# Mutating a minibinder against a Gemmatimonadota HIRAN domain protein

The target is a HIRAN domain-containing protein from a Gemmatimonadota bacterium.

Target sequence: MTASWPYTFPSRAAEQLLGAPREVRIPRNGDRDLWFKGWCLGHAEGRKGPAAATSGVDVDIYLTVGKRLVAHVCQWSLRDGAGLAEDHRVAALESPSQTISWLKQDNAGRLGYLAKRAWVQACATWPGLRSEAVERVE

Starting binder: GVDLSEFTPEERAIIEEYLKEPAFNIFAIIREVKADFKKKIKEAGLSTPERAEELEKLEKKLKKLREQLNQ

Modelled complex:
Amino acid sequence: MTASWPYTFPSRAAEQLLGAPREVRIPRNGDRDLWFKGWCLGHAEGRKGPAAATSGVDVDIYLTVGKRLVAHVCQWSLRDGAGLAEDHRVAALESPSQTISWLKQDNAGRLGYLAKRAWVQACATWPGLRSEAVERVE
Amino acid sequence: GVDLSEFTPEERAIIEEYLKEPAFNIFAIIREVKADFKKKIKEAGLSTPERAEELEKLEKKLKKLREQLNQ
């Protein structure tokens, strides 16, 4: 069993560095909301093509007080009559490696541009992730 | 000082809660302010072009805030 990450950062150290943890609820299509207490480590956003004003993607990476990582991808569109349409993909992961693997699933096994940006930002916030910020060639 | 004059009262409340803490990261602020905006835009009854314009204005304000906070 891989050691729990981040094992070198006790909760008290996380609060000193990141402030008070916050409640987060993330919807899941056809499932119960994912609910945790923690910190947003990184956030990246992108807009799409000529309709960039009306649609986009958000990627967020969190650390929970239980020392889990949560990755969240939200695709959204502004829609006439319906307001805002959102599609949420979210998972709680046990390690930086699992988090990167999860983020690669929808991009042909590669870390997409926004996911990479969110990950790099998370590493700037919490440097213990840094070994996973570079592309690995197998 | 941080100039929050361009933000709505609700947006300011979110930002100020983070600014109270001894440490924070700008990405968490951006995420929460945009999430609050998206929740409200679902309820506002604006046209799609109007909502897109408001989101663009918000993104510009957040960019300025990030620059003021040197992050």
């Amino acid at each position: 069993m891989t050691a729990s990450w981040p094992y070198t950062f006790p909760s008290r150290a996380a609060e000193q560095l990141l402030g008070a943890p916050r409640e987060v609820r993330i919807p899941r299509n056809g499932d119960r909301d994912l609910w945790f207490k923690g910190w947003c480590l990184g956030h990246a956003e992108g807009r799409k093509g000529p309709a960039a004003a009306t649609s986009g993607v958000d990627v967020d990476i969190y650390l929970t007080v239980g020392k889990r990582l949560v990755a969240h991808v939200c695709q959204w569109s502004l829609r006439d009559g319906a307001g805002l349409a959102e599609d949420h993909r979210v998972a709680a992961l046990e390690s930086p490696s699992q988090t990167i693997s999860w983020l690669k699933q929808d991009n042909a096994g590669r870390l997409g541009y926004l996911a990479k940006r969110a990950w790099v930002q998370a590493c700037a916030t919490w440097p213990g992730l840094r070994s996973e910020a570079v592309e690995r060639v197998e | 000082g941080v100039d929050l004059s361009e933000f709505t009262p609700e947006e300011r409340a979110i930002i100020e809660e983070y600014l109270k803490e001894p440490a924070f990261n700008i990405f968490a602020i951006i995420r929460e302010v945009k999430a609050d905006f998206k929740k409200k835009i679902k309820e506002a009854g604006l046209s799609t072009p109007e909502r897109a314009e408001e989101l663009e204005k918000l993104e510009k304000k957040l960019k300025k805030l990030r620059e003021q906070l040197n992050q």

All structures and binding effects here come from a prediction model, not from laboratory measurements.

## The binder's helices and the target strand around Leu41

The first mutant is Y18D+K38V+T48R. In the starting binder, Tyr18 hydrogen-bonds to target Arg22, Lys38 forms a salt bridge with target Asp58, and Thr48 hydrogen-bonds to target Asp80. The mutant is predicted to bind much more weakly, so the start remains the running best. No reliable complex emerges, and any of the three mutations could be responsible.

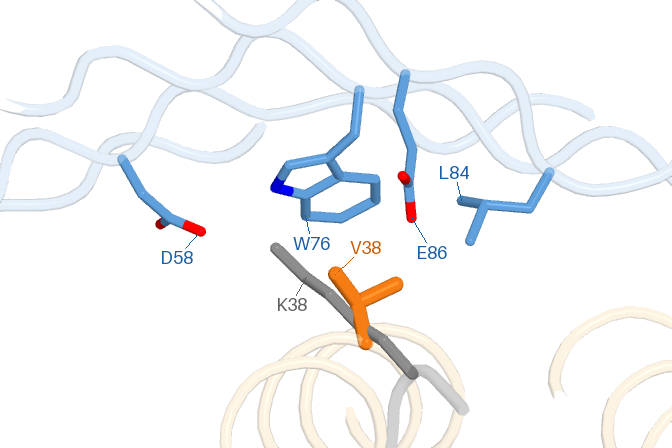
K38V near target Asp58, Trp76, Leu84 and Glu86, with the old side chain gray, the new one orange and target residues blue. Throughout, dashed lines are the polar contacts of just the one model drawn; the text follows the consensus of the predictions, so the two can differ.

E56K reverses a charge on the binder's third helix, where Glu56 has no lasting target contact. Predicted binding is tighter, and this becomes the running best. Lys56 has no steady partner either. Binder Arg51 gains contact with target Leu78 while binder Ala52 leaves target Ala53, but neither shift clearly explains the gain.

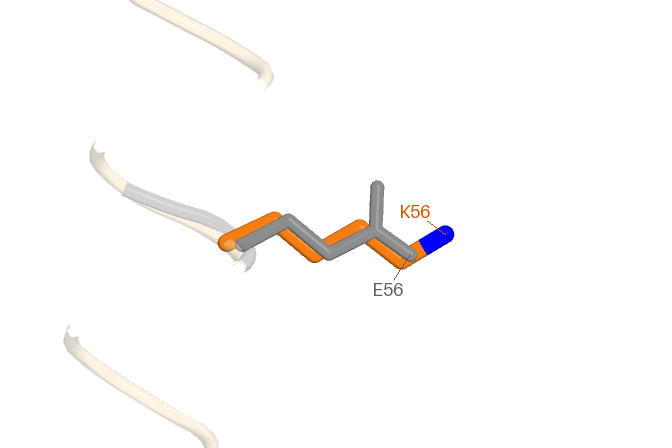
E56K, with no target residue near enough to draw.

F27N replaces a second-helix ring that lies across target strand residues Cys40 to His43 and reaches target Gln121. This mutant is predicted to bind more weakly and is dropped. Asn27 hydrogen-bonds to the backbone of target Leu41 but gives up His43 and Gln121, so here the bond probably fails to repay the lost packing.

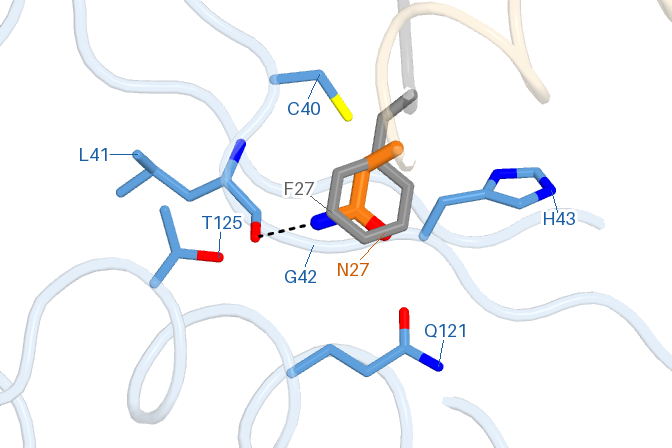
F27N beside target Cys40 to His43, Gln121 and Thr125.

In P9E+I41V+R51K, binder Pro9 has no steady partner, Ile41 grazes target Leu78, and Arg51 hydrogen-bonds to the target backbone at Arg79 and Gly83. Predicted binding is about the same, and the running best stands. Lys51 loses those bonds, perhaps offset by new contacts from binder Lys38 to target Trp76 and binder Lys42 to target Glu86.

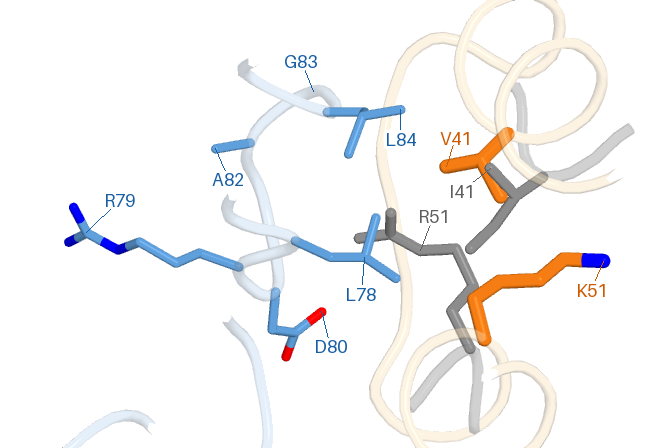
R51K and I41V near target Leu78, Arg79, Gly83 and Leu84.

F27N+A28G again removes the ring from the target strand, and also trims binder Ala28, which has no stable contact. The pair is predicted to bind more tightly and joins E56K in the running best. Asn27 now packs along target Cys40 to His43 and hydrogen-bonds to both the Leu41 backbone and Thr125, while Gly28 brushes Cys40. Since F27N alone does worse, A28G makes the difference in this setting. Losing the methyl group may let the helix settle where the short amide reaches both partners.

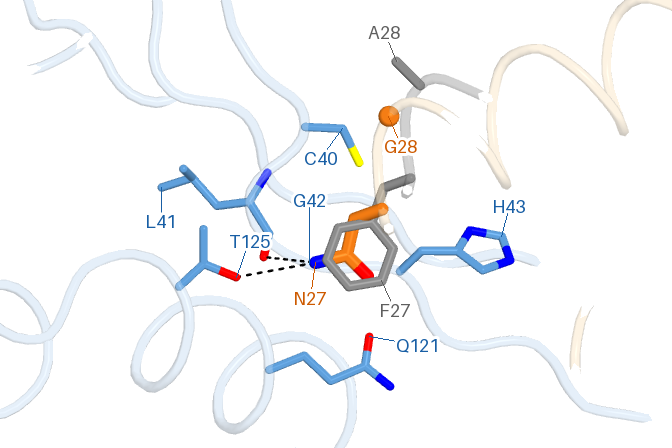
F27N and A28G against target Cys40 to His43 and Thr125.

E21P+N27F+E32D alters binder Glu21, which skims target Ala20, the hydrogen-bonding Asn27, and Glu32, which pairs with target Arg22. The model predicts weaker binding, and none is kept. Phe27 recovers target Gln121 but cannot make the amide's hydrogen bonds, and the shorter Asp32 loses the salt bridge. Either loss could matter, as could a proline stiffening the loop.

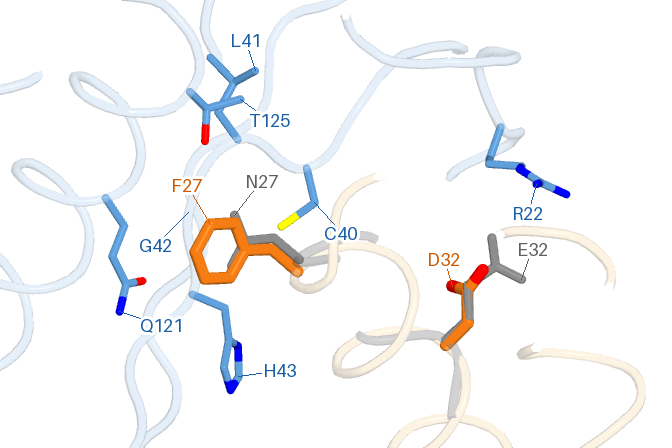
N27F and E32D with target Arg22, Cys40 to His43, Gln121 and Thr125.

## Around target His43 and the Asp80 loop

Next is A23S+T48V+R66A. Binder Ala23 sits loosely by target Gln16 to Gly19, Thr48 hydrogen-bonds to target Asp80, and Arg66 just reaches target His43 and Gln121. Binding is predicted to be much weaker, so the set is discarded. Ser23 gains a bond to the backbone of target Leu17. Val48 packs against target Asp80 and its neighbours but has no hydroxyl for the carboxylate, and binder Lys38 loses a salt bridge to target Glu86. These polar losses are plausible causes, though neither is isolated.

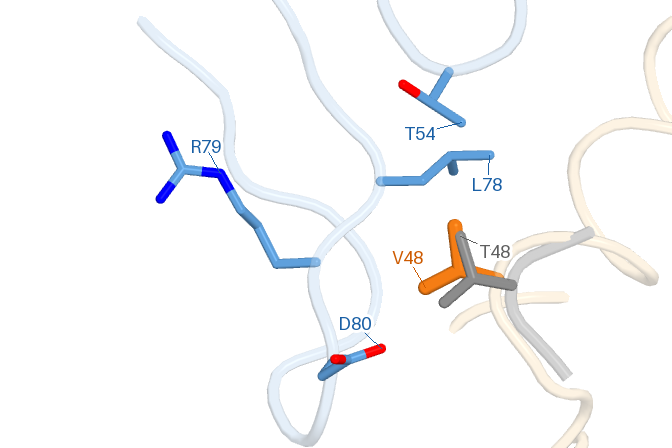
T48V among target Thr54, Leu78, Arg79 and Asp80.

I30L moves the branch point of a binder side chain resting on target His43. Predicted binding hardly changes, and Ile30 stays. Leu30 meets His43 only lightly, which may be balanced by new packing of binder Arg31 on target Asp60 and binder Arg51 on target Leu78.

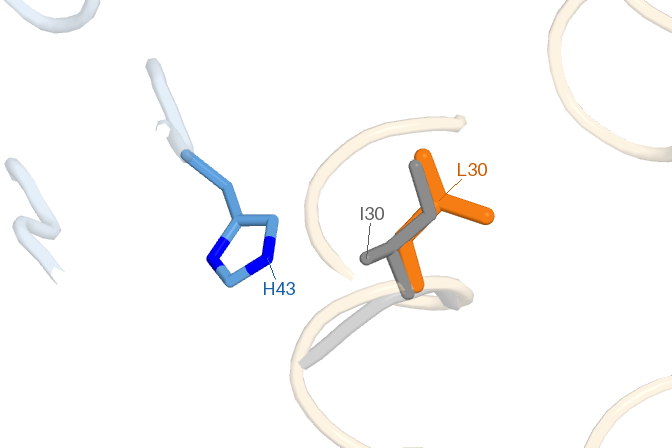
I30L next to target His43.

F24R+I41V+R51L changes binder Phe24 and Ile41, in marginal contact with target Leu18 and Leu78 respectively, and Arg51, bonded to the target backbone. This mutant is predicted to bind about as tightly as the running best and is not adopted. Arg24 finds no partner, and Leu51 trades hydrogen bonds for hydrophobic contact with target Leu78. As with R51K, those bonds appear dispensable.

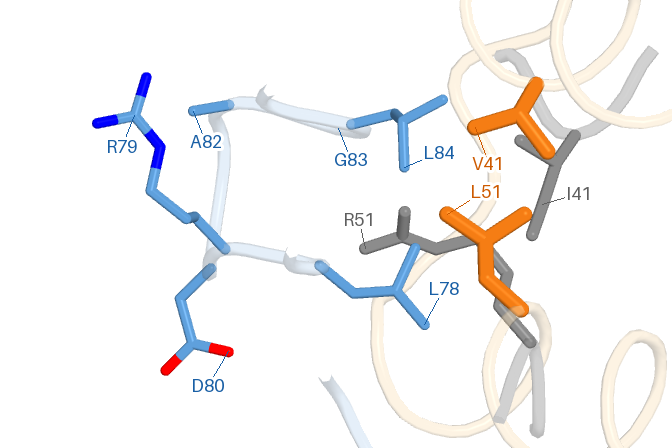
R51L and I41V near target Leu78, Arg79, Gly83 and Leu84.

I30L+N70S combines the swap beside target His43 with one at binder Asn70, which has no regular contact. The prediction is weaker binding, leaving the running best in place. Leu30 comes off His43, and binder Asn27 off target Gly42. Because I30L alone is neutral, N70S or the combination seems responsible, though position 70 shows no contact to explain it.

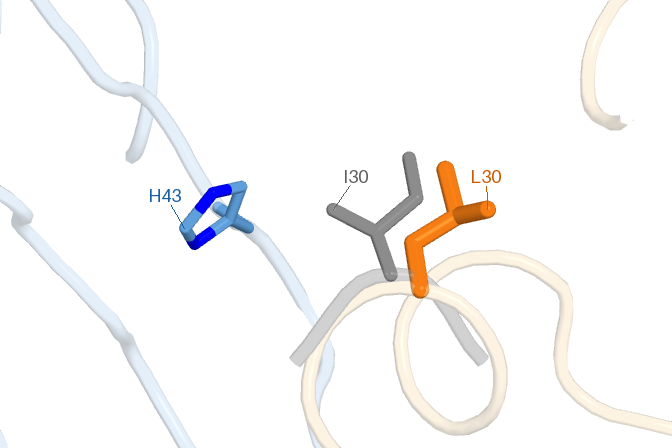
I30L, from I30L+N70S, with target His43.

I30L+F37K+L58A makes the same swap by target His43 and replaces binder Phe37 and Leu58, two hydrophobic residues without steady target contacts. It is predicted to bind more tightly, and all three mutations enter the running best. Leu30 packs against target His43, while Lys37 and Ala58 stay off the interface. Binder Asn25 and Arg31 gain packing on target Leu18 and Asp60 respectively, and binder Arg66 bonds to the His43 backbone, although Arg51 loses its backbone bonds. I30L is insufficient alone, so the other mutations may help by adjusting how the helices sit.

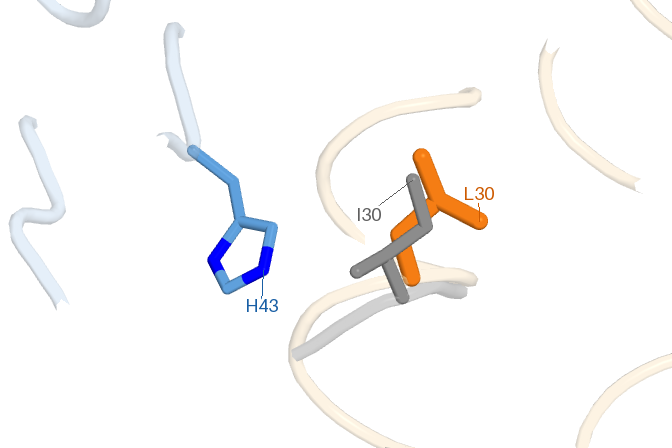
I30L, from I30L+F37K+L58A, with target His43.

## The target sheet around Asp58, Trp76 and Glu86

In N25L+K42M+L55E, binder Asn25 starts out bonded to the backbone of target Cys40, Lys42 lies on target Leu84, and Leu55 covers target Trp76 and Leu78. Much weaker binding is predicted, and the mutant is set aside. The model cannot place it with confidence. Leucine cannot replace the amide's hydrogen bond, and glutamate probably suits the hydrophobic patch poorly, but their effects cannot be separated.

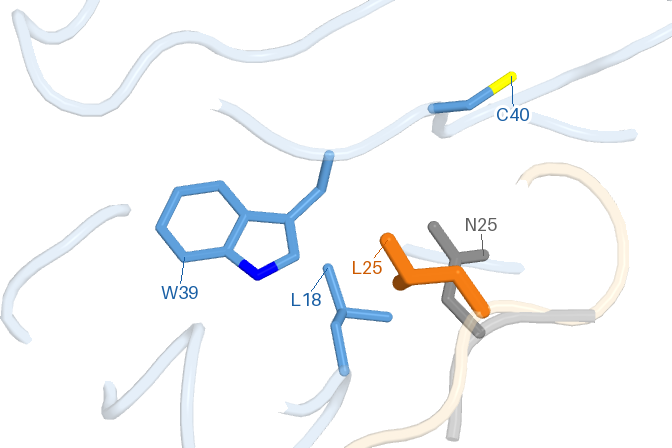
N25L overlaid on the earlier pose, by target Leu18, Trp39 and Cys40.

E21A+K38D+R51Q affects binder Glu21, resting on target Gly19, and Arg51, on target Leu78 and Gly83. It also replaces Lys38, which bridges target Asp58 and Glu86 while lying against Trp76 and Leu84. This mutant is predicted to bind far more weakly and is not kept. There is no dependable pose, but an aspartate between two target carboxylates would probably be repelled.

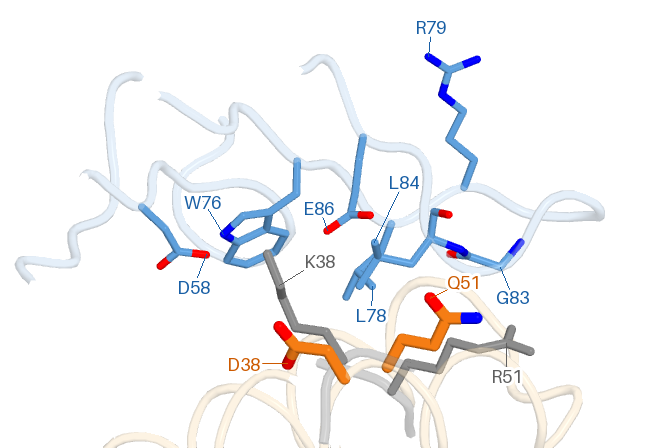
K38D and R51Q overlaid on the earlier pose, near target Asp58, Trp76, Leu78 and Glu86.

K38M changes only that bridging lysine, keeping a long side chain but removing its charge. Predicted binding is much weaker, so Lys38 stays. The binder adopts a different pose, with Met38 against target Leu78. This single mutation is the clearest evidence that the salt bridges to target Asp58 and Glu86 help position the binder.

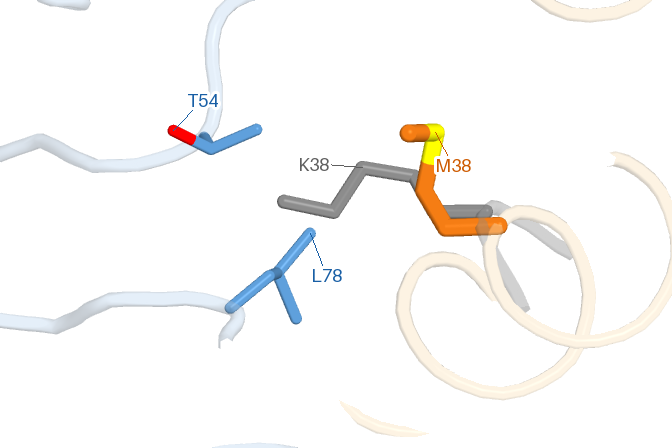
K38M with target Thr54 and Leu78, the old binder overlaid on the new pose.

R31V+L55Y+E59D replaces binder Arg31, which hydrogen-bonds to target Tyr62 and lies against Cys40 and Asp60. It also changes Leu55, on target Trp76 and Leu78, and Glu59, paired with target Arg47. The model predicts much weaker binding, and the running best holds. No trustworthy placement is found. Valine lacks arginine's reach and polarity, tyrosine may crowd the patch, and aspartate may fall short of Arg47.

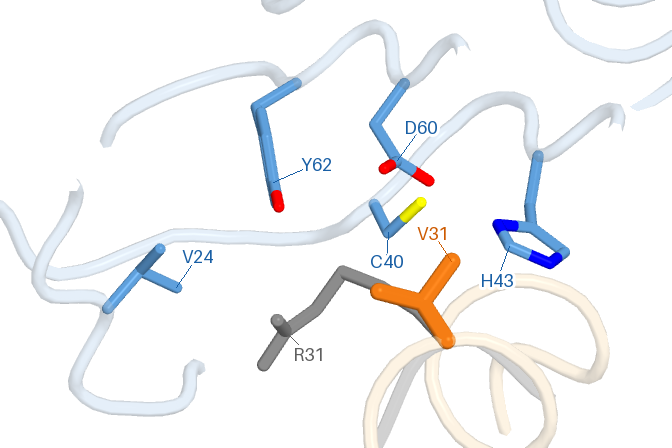
R31V overlaid on the earlier pose, near target Cys40, Asp60 and Tyr62.

K39E reverses the charge of binder Lys39, which has no consistent partner. Predicted binding is essentially unchanged, and the mutation is left out. Glu39 sits near target Glu86, yet the like charges seem tolerated, perhaps because the side chain can turn toward solvent.

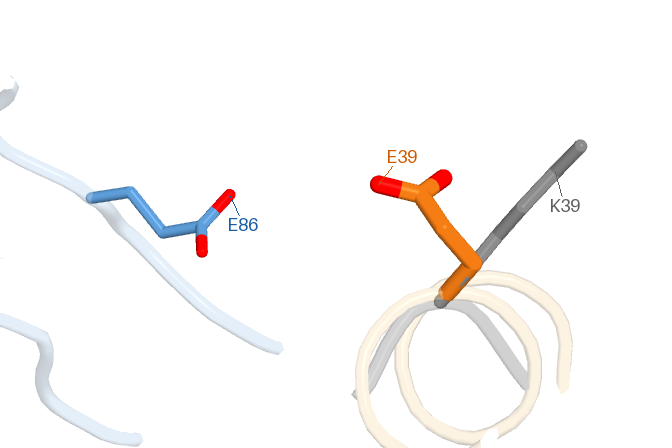
K39E near target Glu86.

## Between target Leu41 and Thr125

N27W+L30I+L55F changes binder Asn27, bonded to target Leu41 and Thr125, along with Leu30 on target His43 and Leu55 on target Trp76 and Leu78. It is predicted to bind more weakly and is dropped. Trp27 keeps both hydrogen bonds and Ile30 keeps His43, but Phe55 loses Leu78. Binder Arg31 also loses packing, and Arg66 its backbone bond. The larger rings may disturb the surrounding fit, despite some new contacts elsewhere.

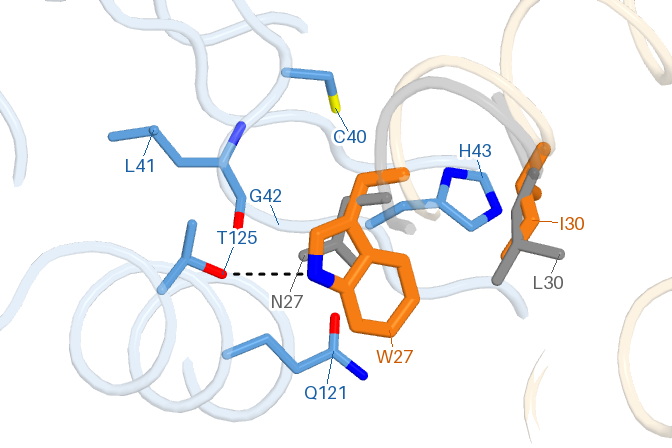
N27W and L30I beside target Cys40 to His43, Gln121 and Thr125.

N27I swaps the same hydrogen-bonding amide for a branched hydrocarbon. Weaker binding is predicted, so Asn27 remains. Ile27 touches target Cys40, Gly42 and Gln121 but bonds to neither Leu41 nor Thr125, and binder Arg66 loses its bond to target His43. With Gly28 alongside, hydrophobic packing apparently does not replace the polar contacts.

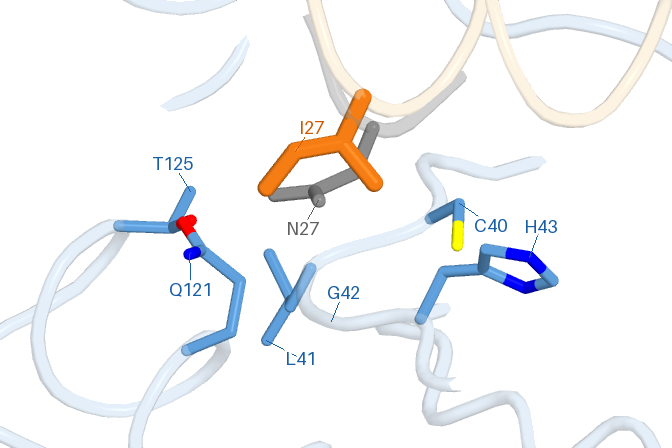
N27I beside target Cys40 to His43, Gln121 and Thr125.

## The whole interface

The overall best design is F27N+A28G+I30L+F37K+E56K+L58A. It has a confidently modelled interface and is predicted to bind much more tightly than the start.

Final binder: GVDLSEFTPEERAIIEEYLKEPAFNINGILREVKADKKKKIKEAGLSTPERAEELKKAEKKLKKLREQLNQ

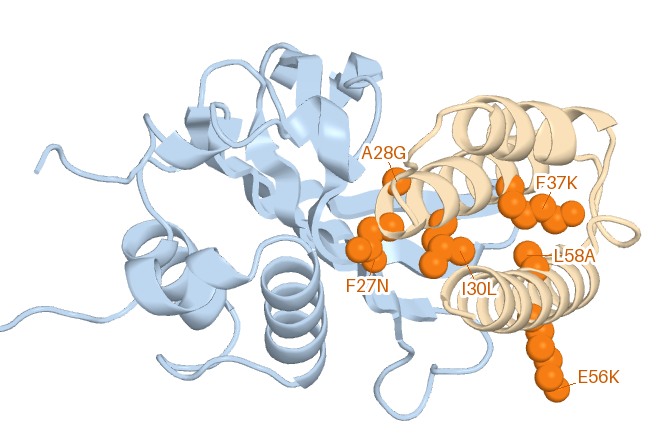
The final complex, with the target pale blue, the binder pale orange and side chains that differ from the start as orange spheres.

The predictions most clearly favor lysine at binder position 38, between target Asp58 and Glu86. They also favor asparagine at 27, bonding to target Leu41 and Thr125, provided glycine follows at 28. Evidence from combined mutations, which is less certain, supports keeping Asn25 at the target Cys40 backbone, Arg31 at target Tyr62, Thr48 at target Asp80, Glu59 at target Arg47, and Leu55 on target Trp76 and Leu78. Binder positions 39, 41 and 51 appear tolerant, and positions without direct contact, such as 56, can still matter.

The predictions argue against neutralizing or reversing the charge at 38 and against a purely hydrophobic residue at 27 beside Gly28. More tentatively, they disfavor acidic or aromatic side chains at 55.